One aspartate draws much of the attention at this site. It lies in a target loop reading Gly-Phe-Asp-Phe-Asp-Leu, as the second of the two aspartates, and five heavy-chain residues of the starting antibody touch it. The target is a type II toxin-antitoxin system VapC family toxin from Verrucomicrobiales, possibly shown as a single domain. Every structure and every binding result below was calculated by a model; none was measured in a laboratory.

Target sequence: MKLLFDTQAFLWWCLVAPQMTPAALAALDEAEQVFLSPVTLWEIGLKGSGRGFDFDLPKDWETVLPAHAERYQISWLAISPRHCRLIQDLPFHHRDPFDRMLIAQALEGGLSVIGSDEQFEKYGVERIW

Starting antibody, heavy-chain then light-chain variable domain: VH: EVQLVESGGGLVQPGGSLRLSCAASGFTIDFFRIHWVRQAPGKGLEWIGEIGTRSERINVHEKFKDRFTISVDKAKNSAYLQMNSLRAEDTAVYYCTRMAGGKNSPTDEHVWGQGTLVTVSS VL: DIQLTQSPSSLSASVGDRVTITCRASESVYFAFDDLLQWYQQKPGKAPKLLIYAADTLHSGVPSRFSGSGSGTDFTLTISSLQPEDFATYYCQQNGEGVTFGQGTKLEIK

Predicted complex (target, then binder):
């Protein structure tokens, strides 16, 4: 099973938050590969000023978070032209372009998403939470 | 269960000082921004300020900035509001809260404390 | 500061009525693809209770008769069929730039 973090789940996982479900943790433990999208870091950068984001991240998060992911052998999932093209065909359940890109990446790669957002399932993405 | 509990309210004379506490349980306080909000009797809600200790951002509204300060003690999992030079118009119920944000914020963990009453009176 | 003006300041209604309350922001509260506007209900002696966040998203456990709509600067809270427990004061709040609250709307039984 190959997994892709959504942004919120990645942040909760980094914080060892109790919101991480036993099912999500088991899936991460058993996964063949776990991916992180650069879109997650873009969203963090945009919202890290405190506008619309409740998490309080350290000043050097752009070093800390990728290093943490690397320690746990989480791989980057680059954005491709194919991912960008797939967004055009997605039903419009999300307004948020960050989530729409994660969905495109998950669909193209046959990845299951670790995340609490049930709406991912409306696109035919398998979701674990 | 995610909880915030305010304490330290009471009666104080004009010009006095008071420190309010906000104890968090069910989450680690310094991973989230904590806000202070007050409500004078029969009046609306008024934002005082916020603190994010890991980002080192402390924002106190200009109205309060010279008299009120916000801090966190991560060992006690608590935030504090220090109020100095108190005036009668500072009489209010004081709340601490984690505020809801955008759709990707952990809004199902939003919480308000029950409030603590501060009365500033001769 | 972004000023939030609620309308009306108070209203009287009967159980079963459809009620709308508006909130107008002096500047857009849109940021990072969300309208950062919340609706709260507050009863006397109680802390505010979140109803709606991000303009239109119903908070968990809130009855479906509550709904939010609007974008940018103009927002509406709707109660589709008023229940006895809905008589309270309602506040809008934004956190797109700083944090501000509307002045409140008191909803009373007719």
């Amino acid at each position: 099973m190959k997994l892709l973090f959504d942004t919120q789940a990645f942040l909760w996982w980094c914080l060892v938050a109790p919101q991480m479900t036993p099912a999500a943790l088991a899936a991460l433990d058993e996964a063949e590969q776990v991916f992180l999208s650069p879109v997650t870091l873009w969203e963090i950068g945009l919202k890290g000023s405190g506008r619309g984001f409740d998490f309080d991240l350290p000043k050097d998060w752009e070093t800390v978070l990728p290093a943490h992911a690397e320690r746990y052998q989480i791989s980057w999932l680059a954005i491709s032209p194919r991912h960008c093209r797939l967004i055009q065909d997605l039903p419009f359940h999300h307004r948020d372009p960050f989530d729409r890109m994660l969905i495109a990446q998950a669909l193209e790669g046959g990845l299951s998403v670790i995340g609490s957002d049930e709406q991912f399932e409306k696109y035919g993405v398998e979701r674990i939470w | 269960e995610v909880q915030l509990v305010e304490s330290g309210g009471g009666l104080v004379q004009p010009g006095g000082s008071l420190r309010l506490s906000c104890a968090a349980s069910g989450f680690t306080i310094d991973f989230f921004r904590i806000h202070w909000v007050r409500q004078a009797p029969g009046k609306g809600l008024e934002w005082i300020g916020e603190i994010g200790t890991r980002s080192e951002r402390i924002n106190v509204h200009e109205k309060f900035k010279d008299r009120f300060t916000i801090s966190v003690d991560k060992a006690k999992n608590s935030a504090y509001l220090q109020m100095n030079s108190l005036r009668a118009e500072d009489t209010a119920v004081y709340y601490c809260t984690r505020m809801a944000g955008g759709k990707n914020s952990p809004t199902d963990e939003h919480v308000w404390g029950q409030g603590t009453l501060v009365t500033v009176s001769s | 500061d972004i000023q939030l003006t609620q309308s009306p300041s108070s209203l009287s209604a009967s159980v079963g009525d459809r009620v709308t309350i508006t909130c107008r922001a002096s500047e857009s509260v849109y940021f990072a693809f969300d309208d950062l506007l919340q609706w709260y209900q507050q009863k006397p002696g109680k802390a505010p209770k979140l109803l709606i966040y991000a303009a239109d998203t119903l908070h968990s456990g809130v009855p479906s008769r509550f709904s939010g709509s609007g974008s940018g600067t103009d927002f509406t809270l709707t109660i589709s069929s008023l229940q006895p427990e809905d008589f309270a004061t309602y506040y809008c709040q934004q956190n797109g730039e700083g944090v501000t609250f509307g002045q409140g709307t008191k909803l009373e039984i007719k």

Residues are numbered sequentially along each chain. The aspartate is target Asp56. In the starting model, heavy-chain Arg33 forms a salt bridge with it, while Thr53, Arg54 and Ser55 offer it backbone hydrogen bonds. The light chain sits over target Leu46, Lys47, Arg51, Pro97 and Phe98. Each trial below is compared with the parent, the best design up to that point.

## Trial 1: heavy-chain R33P, light-chain F31W

Together, these swaps were predicted to weaken binding greatly, so the parent stayed. Heavy-chain Arg33, in CDR-H1, had paired with target Asp56 and hydrogen-bonded to the Phe53 and Phe55 backbones. Pro33 kept only slight contact there, and neighboring Phe32 lost its packing on Asp54 and Phe55. Light-chain Trp31, in CDR-L1, still packed on Leu46 and Arg51. A likely reason is that uncharged proline cannot replace arginine's salt bridge, though the swaps were not separated.

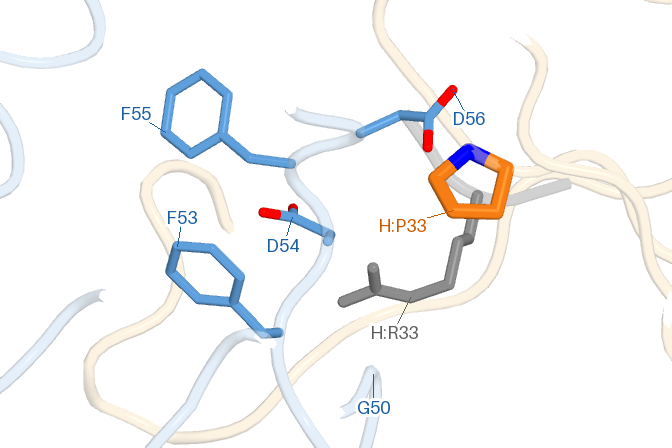
Heavy-chain R33P beside target Gly50, Phe53, Asp54, Phe55 and Asp56; old side chain gray, new one orange, target residues blue. The close-ups each come from a single predicted structure, whose polar contacts are dashed; some don't hold up in repeat predictions, and the text doesn't count them.

## Trial 2: light-chain G96Q

This swap left predicted binding about the same, and the parent was kept. Gly96, in CDR-L3, had given target Arg51 a backbone hydrogen bond; Gln96 touched that residue only lightly. Elsewhere, heavy-chain Glu50 gained a salt bridge with Arg51, while heavy-chain Arg57 lost its hydrogen bond to the Ser49 backbone. Gains and losses may simply have offset each other.

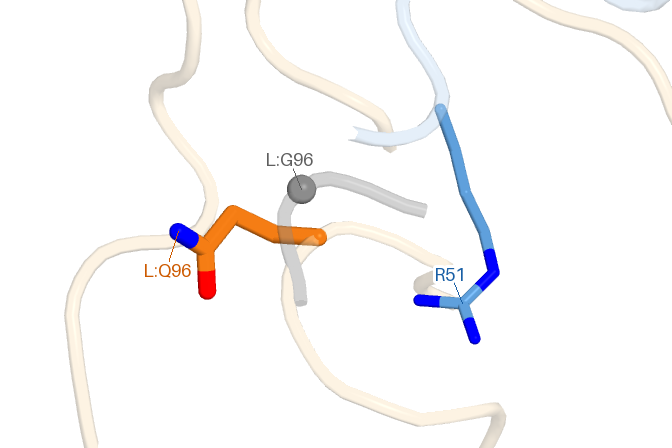
Light-chain G96Q beside target Arg51.

## Trial 3: heavy-chain F31N, F32D and R54I, light-chain D35W

A large predicted loss followed from this set, and the parent remained. Heavy-chain Phe31 had packed on target Leu15, Phe32 on Asp54 and Phe55, and Arg54 on Asp56 and Pro58; light-chain Asp35 lay near Arg95. The model could not place the variant reliably, so its new contacts cannot be read. One possible factor is Asp32, which would bring negative charge toward target Asp54.

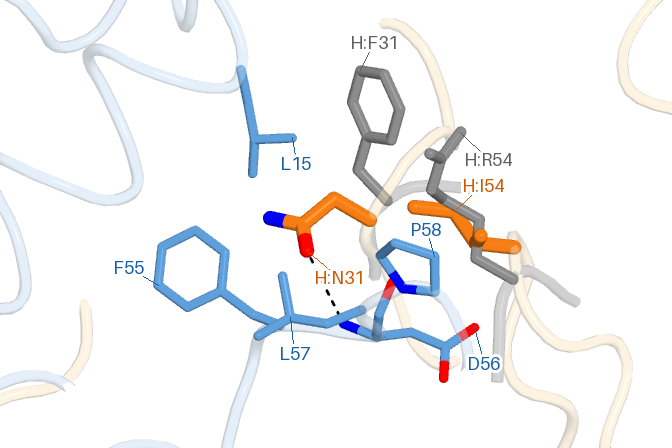
Heavy-chain R54I and F31N near target Leu15, Phe55, Asp56, Leu57 and Pro58.

## Trial 4: heavy-chain F31K, light-chain D35Q

Binding was predicted to weaken with this pair, leaving the parent in place. Heavy-chain Phe31 had packed on target Leu15 and shared a backbone-to-backbone hydrogen bond with Asp56. In the variant the antibody settled in a different pose, where the Lys31 side chain hydrogen-bonded to the Glu30 backbone and light-chain Gln35 had no lasting contact. Charged lysine may suit the greasy surface of Leu15 poorly, but the pair was tested only together.

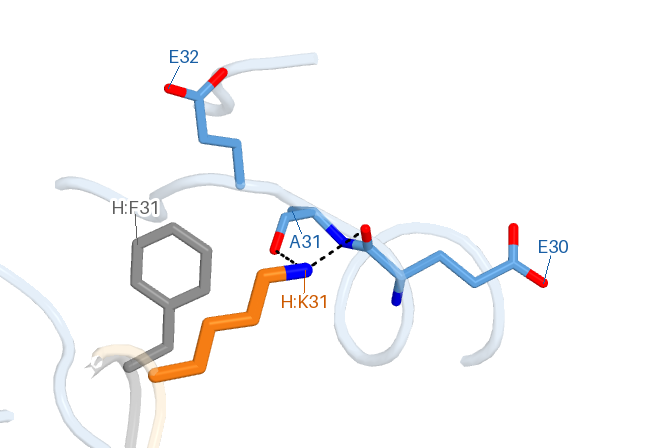
Heavy-chain F31K, with the old binder laid onto the new pose, near target Glu30, Ala31 and Glu32.

## Trial 5: heavy-chain G52Y

This single swap brought a large predicted loss; the parent did not change. Gly52, in CDR-H2, had only grazed target Asp56. Tyr52 packed on Gly50 and Asp56, yet nearby Ser55 lost a backbone bond with Leu57, and Glu56 lost its salt bridge with Lys59. The tyrosine's bulk probably disturbed its neighbors, costing more than its own contacts returned.

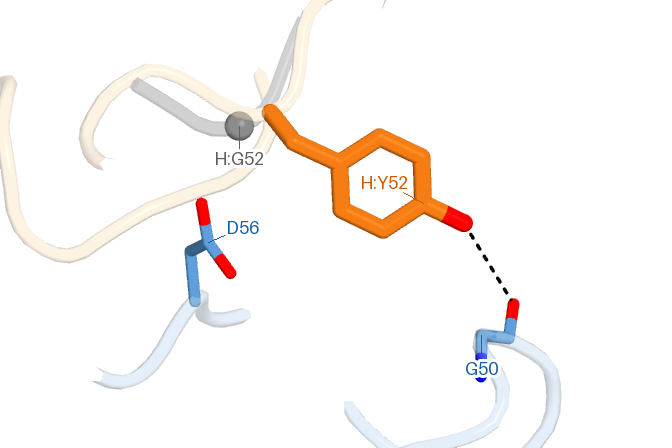
Heavy-chain G52Y beside target Gly50 and Asp56.

## Trial 6: heavy-chain T53P and S105G, light-chain F31Q and D34R

The four swaps were predicted to weaken binding greatly, and the parent was retained. Heavy-chain Thr53 and Ser105 had made backbone hydrogen bonds to target Asp56 and Gln8. Light-chain Phe31 had packed on Leu46 and Arg51, with Asp34 close to Lys47. No reliable placement emerged for the variant. Arg34 would put positive charge near Lys47, a plausible handicap, but the share of each swap is unknown.

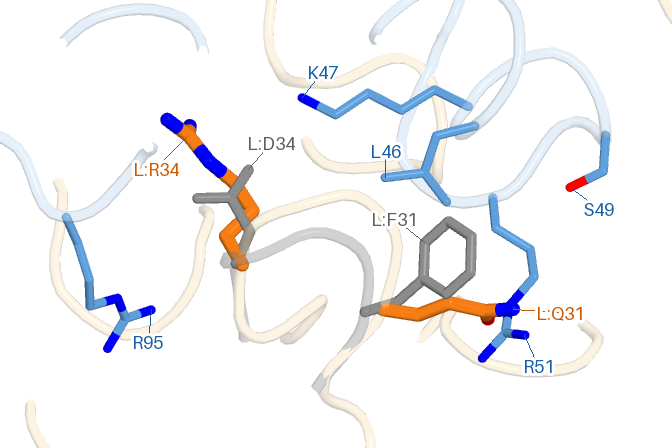
Light-chain F31Q and D34R, with the variant laid onto the earlier pose, near target Leu46, Lys47, Ser49, Arg51 and Arg95.

## Trial 7: heavy-chain R54N, N104K and P106S, light-chain D34E

This group was predicted to strengthen binding, and all four swaps passed into the new parent. Heavy-chain Asn54 kept the backbone bond to target Asp56 and added a side-chain bond to that residue's backbone. In CDR-H3, Asn104 had hydrogen-bonded to Asp96; Lys104 instead formed salt bridges with Glu43, Asp96 and Asp99. Ser106 kept Pro106's packing on Phe55 and added hydrogen bonds to Trp12 and Asp54. Light-chain Glu34 paired with Lys47. The new opposite-charge pairs are a reasonable explanation, but no swap can claim the gain alone.

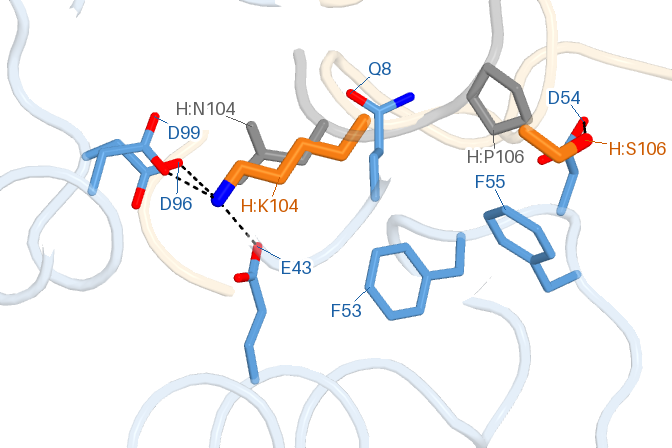
Heavy-chain N104K and P106S near target Gln8, Glu43, Phe53, Asp54, Phe55, Asp96 and Asp99.

## Trial 8: heavy-chain F31I, R33Y, G101N and S105W

Predicted binding weakened with these four, so the parent held. Ile31 lost the packing on target Leu15, and Tyr33 kept packing on Asp56 but not Arg33's salt bridge. Asn101 gained contacts with Phe53 and Asp54, while Trp105 spread across Gln8, Leu11, Glu43 and Lys47, among others. More surface contact did not bring a better result. Loss of the Arg33 charge is one likely cause, among swaps that were not separated.

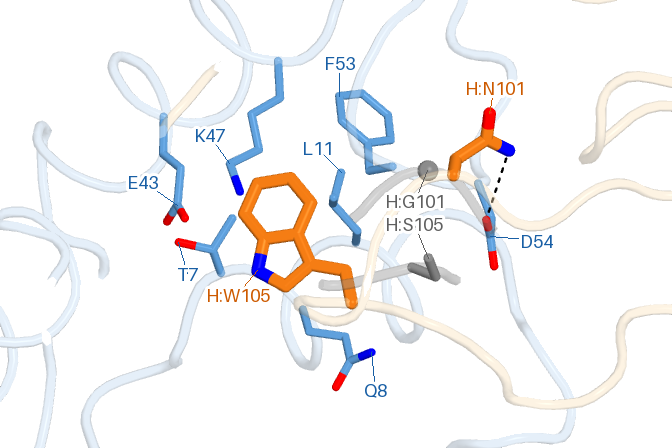
Heavy-chain S105W and G101N near target Thr7, Gln8, Leu11, Glu43, Lys47, Phe53 and Asp54.

## Trial 9: heavy-chain F32L

A predicted gain came from this lone swap, and Leu32 joined the parent. Both Phe32 and Leu32 touched target Asp54 and Asp56 only lightly. Around them, Phe31 gained packing on Pro58 and Ser105 gained hydrogen bonds to Trp12 and Asp54, while Asn54 and Ser55 each lost some contacts. These mixed changes do not clearly explain the improvement.

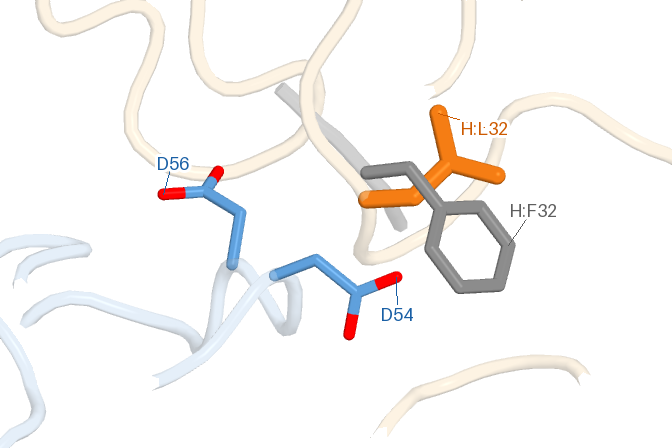
Heavy-chain F32L beside target Asp54 and Asp56.

## Trial 10: heavy-chain K104W, light-chain F31Y, F33I and D35K

Here the model gave a large predicted loss, and the parent stood. Heavy-chain Trp104 packed on target Thr7, Gln8 and Glu43 but gave up Lys104's salt bridges with Glu43, Asp96 and Asp99. Light-chain Tyr31 lost packing on Leu46, though its side chain hydrogen-bonded to that residue's backbone. Ile33 no longer packed on Phe98, and Lys35 found no steady partner. Tryptophan's lack of charge among acidic residues probably hurt, though four swaps were mixed.

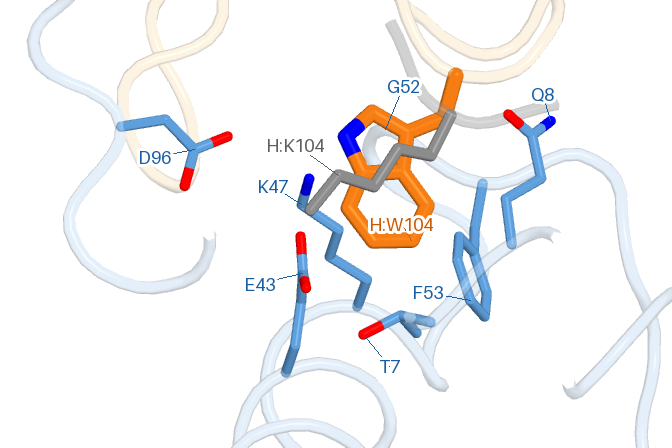
Heavy-chain K104W near target Thr7, Gln8, Glu43, Lys47, Gly52, Phe53 and Asp96.

## Trial 11: light-chain F33L and E97S

The pair was predicted to weaken binding, and neither swap was carried forward. Phe33, in CDR-L1, had packed on target Pro97 and Phe98; Leu33 reached only Pro97. In CDR-L3, Glu97's light contact with Arg51 disappeared with Ser97. The missing aromatic ring may account for the lost Phe98 contact, but the Ser97 effect was not isolated.

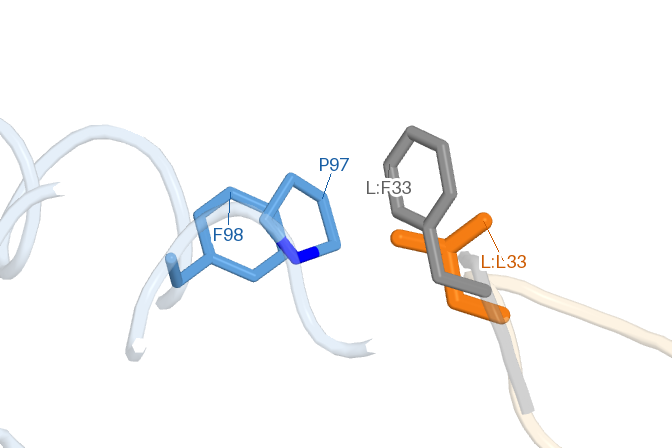
Light-chain F33L beside target Pro97 and Phe98.

## Trial 12: heavy-chain F31A

Predicted binding was about the same after this swap, and the parent kept Phe31. Ala31 lost the packing on target Pro58 but retained Leu15 and the backbone-to-backbone bond with Asp56. Apparently a small nonpolar side chain can do enough here.

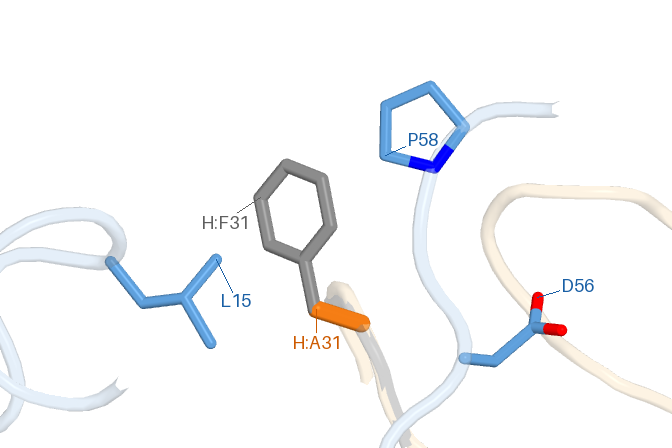
Heavy-chain F31A beside target Leu15, Asp56 and Pro58.

## Trial 13: heavy-chain L32K, R33K and S55E, light-chain G96L

These swaps produced a large predicted loss, leaving the parent as it was. Lys33 packed on target Asp54 and hydrogen-bonded to the Phe53 backbone, but Arg33's salt bridge with Asp56 was gone. Glu55 lost Ser55's side-chain bond to Asp56, and light-chain Leu96 replaced a backbone bond to Arg51 with packing. Placing negative Glu55 by Asp56 was probably unfavorable, though its separate effect is unknown.

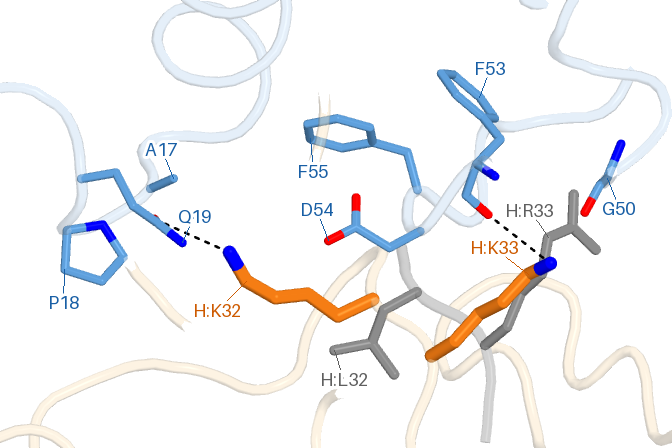
Heavy-chain R33K and L32K near target Ala17, Pro18, Gln19, Gly50, Phe53, Asp54 and Phe55.

## Trial 14: heavy-chain S105D, light-chain F33Y

Together the two swaps were predicted to strengthen binding, and both entered the new parent. Light-chain Tyr33 kept Phe33's packing on target Pro97 and Phe98 and added hydrogen bonds to Glu43, Lys47 and Asp96. Heavy-chain Asp105 kept the backbone bond to Gln8 and hydrogen-bonded to the Asp54 backbone, despite lying near that residue's like charge. Tyrosine's mix of ring and polar hydroxyl offers a plausible reason, but the pair was not split.

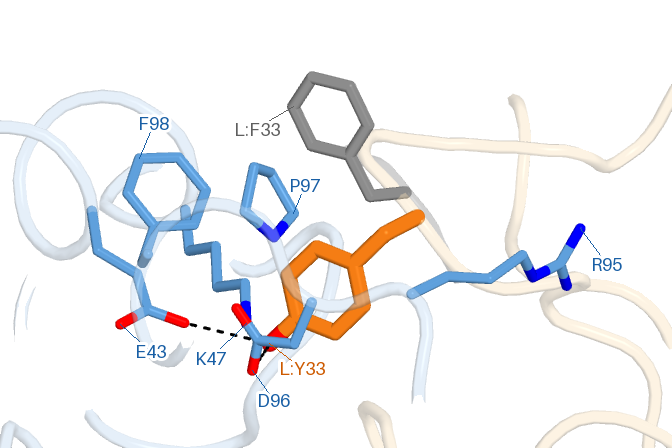
Light-chain F33Y near target Glu43, Lys47, Arg95, Asp96, Pro97 and Phe98.

## Trial 15: heavy-chain K104R and T107I

This pair was predicted to weaken binding greatly, and the parent survived unchanged. Arg104 kept the salt bridges with target Glu43, Asp96 and Asp99 and added Asp6 and Asp117. Ile107 had no steady contact, whereas Thr107 had lightly touched Gln19 and Asp54. Adjacent Ser106 lost its bonds to Trp12 and Gln19 and its packing on Phe55. Arginine's greater size may have disturbed this loop, but Ile107 could also be responsible.

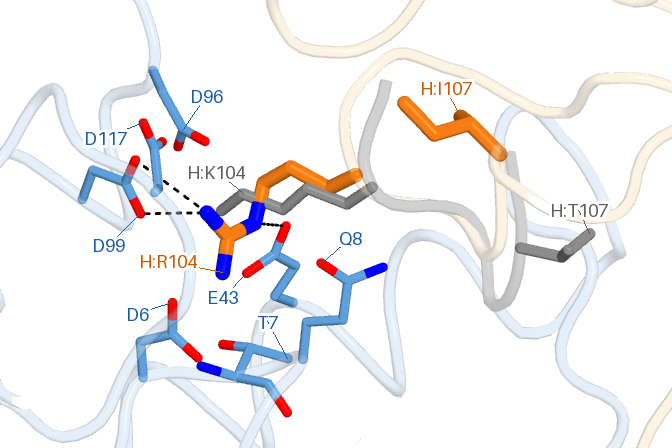
Heavy-chain K104R and T107I near target Asp6, Thr7, Gln8, Glu43, Asp96, Asp99 and Asp117.

## The final design and its lessons

The design from trial 14 finished as the overall best, with predicted binding far stronger than the start. It carries heavy-chain R54N, N104K, P106S, F32L and S105D, and light-chain D34E and F33Y.

Final antibody, heavy-chain then light-chain variable domain: VH: EVQLVESGGGLVQPGGSLRLSCAASGFTIDFLRIHWVRQAPGKGLEWIGEIGTNSERINVHEKFKDRFTISVDKAKNSAYLQMNSLRAEDTAVYYCTRMAGGKKDSTDEHVWGQGTLVTVSS VL: DIQLTQSPSSLSASVGDRVTITCRASESVYFAYEDLLQWYQQKPGKAPKLLIYAADTLHSGVPSRFSGSGSGTDFTLTISSLQPEDFATYYCQQNGEGVTFGQGTKLEIK

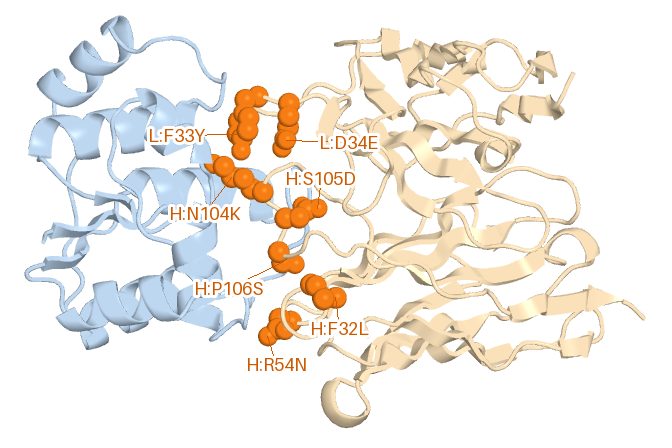
The whole final complex, target pale blue and binder pale orange, with side chains that differ from the start shown as orange spheres.

The predictions favor a positive charge facing target Asp56, supplied by heavy-chain Arg33. Proline, tyrosine and lysine there all lost the salt bridge and appeared in weaker designs, always beside other swaps. Heavy-chain Gly52 should stay small, since tyrosine alone was costly. Ser55 and Asn54 suit the same region as compact polar residues.

Near target Glu43, Asp96 and Asp99, heavy-chain Lys104 is favored. Tryptophan and arginine both came with large predicted losses, so charge alone may not suffice. Small polar residues look suitable at 105 and 106, with some doubt because they arrived in groups.

At heavy-chain 32, leucine has the clearest support, having been tested alone. Position 31 tolerates alanine, so a large ring seems unnecessary there.

On the light chain, the predictions favor an aromatic residue at 33, preferably tyrosine, against Pro97 and Phe98. Phe31 is best left alone, as every replacement appeared in a weaker group, and Gly96 can become glutamine with little predicted effect. Avoid spending charge pairs for bulk: wider contact did not reliably mean stronger predicted binding.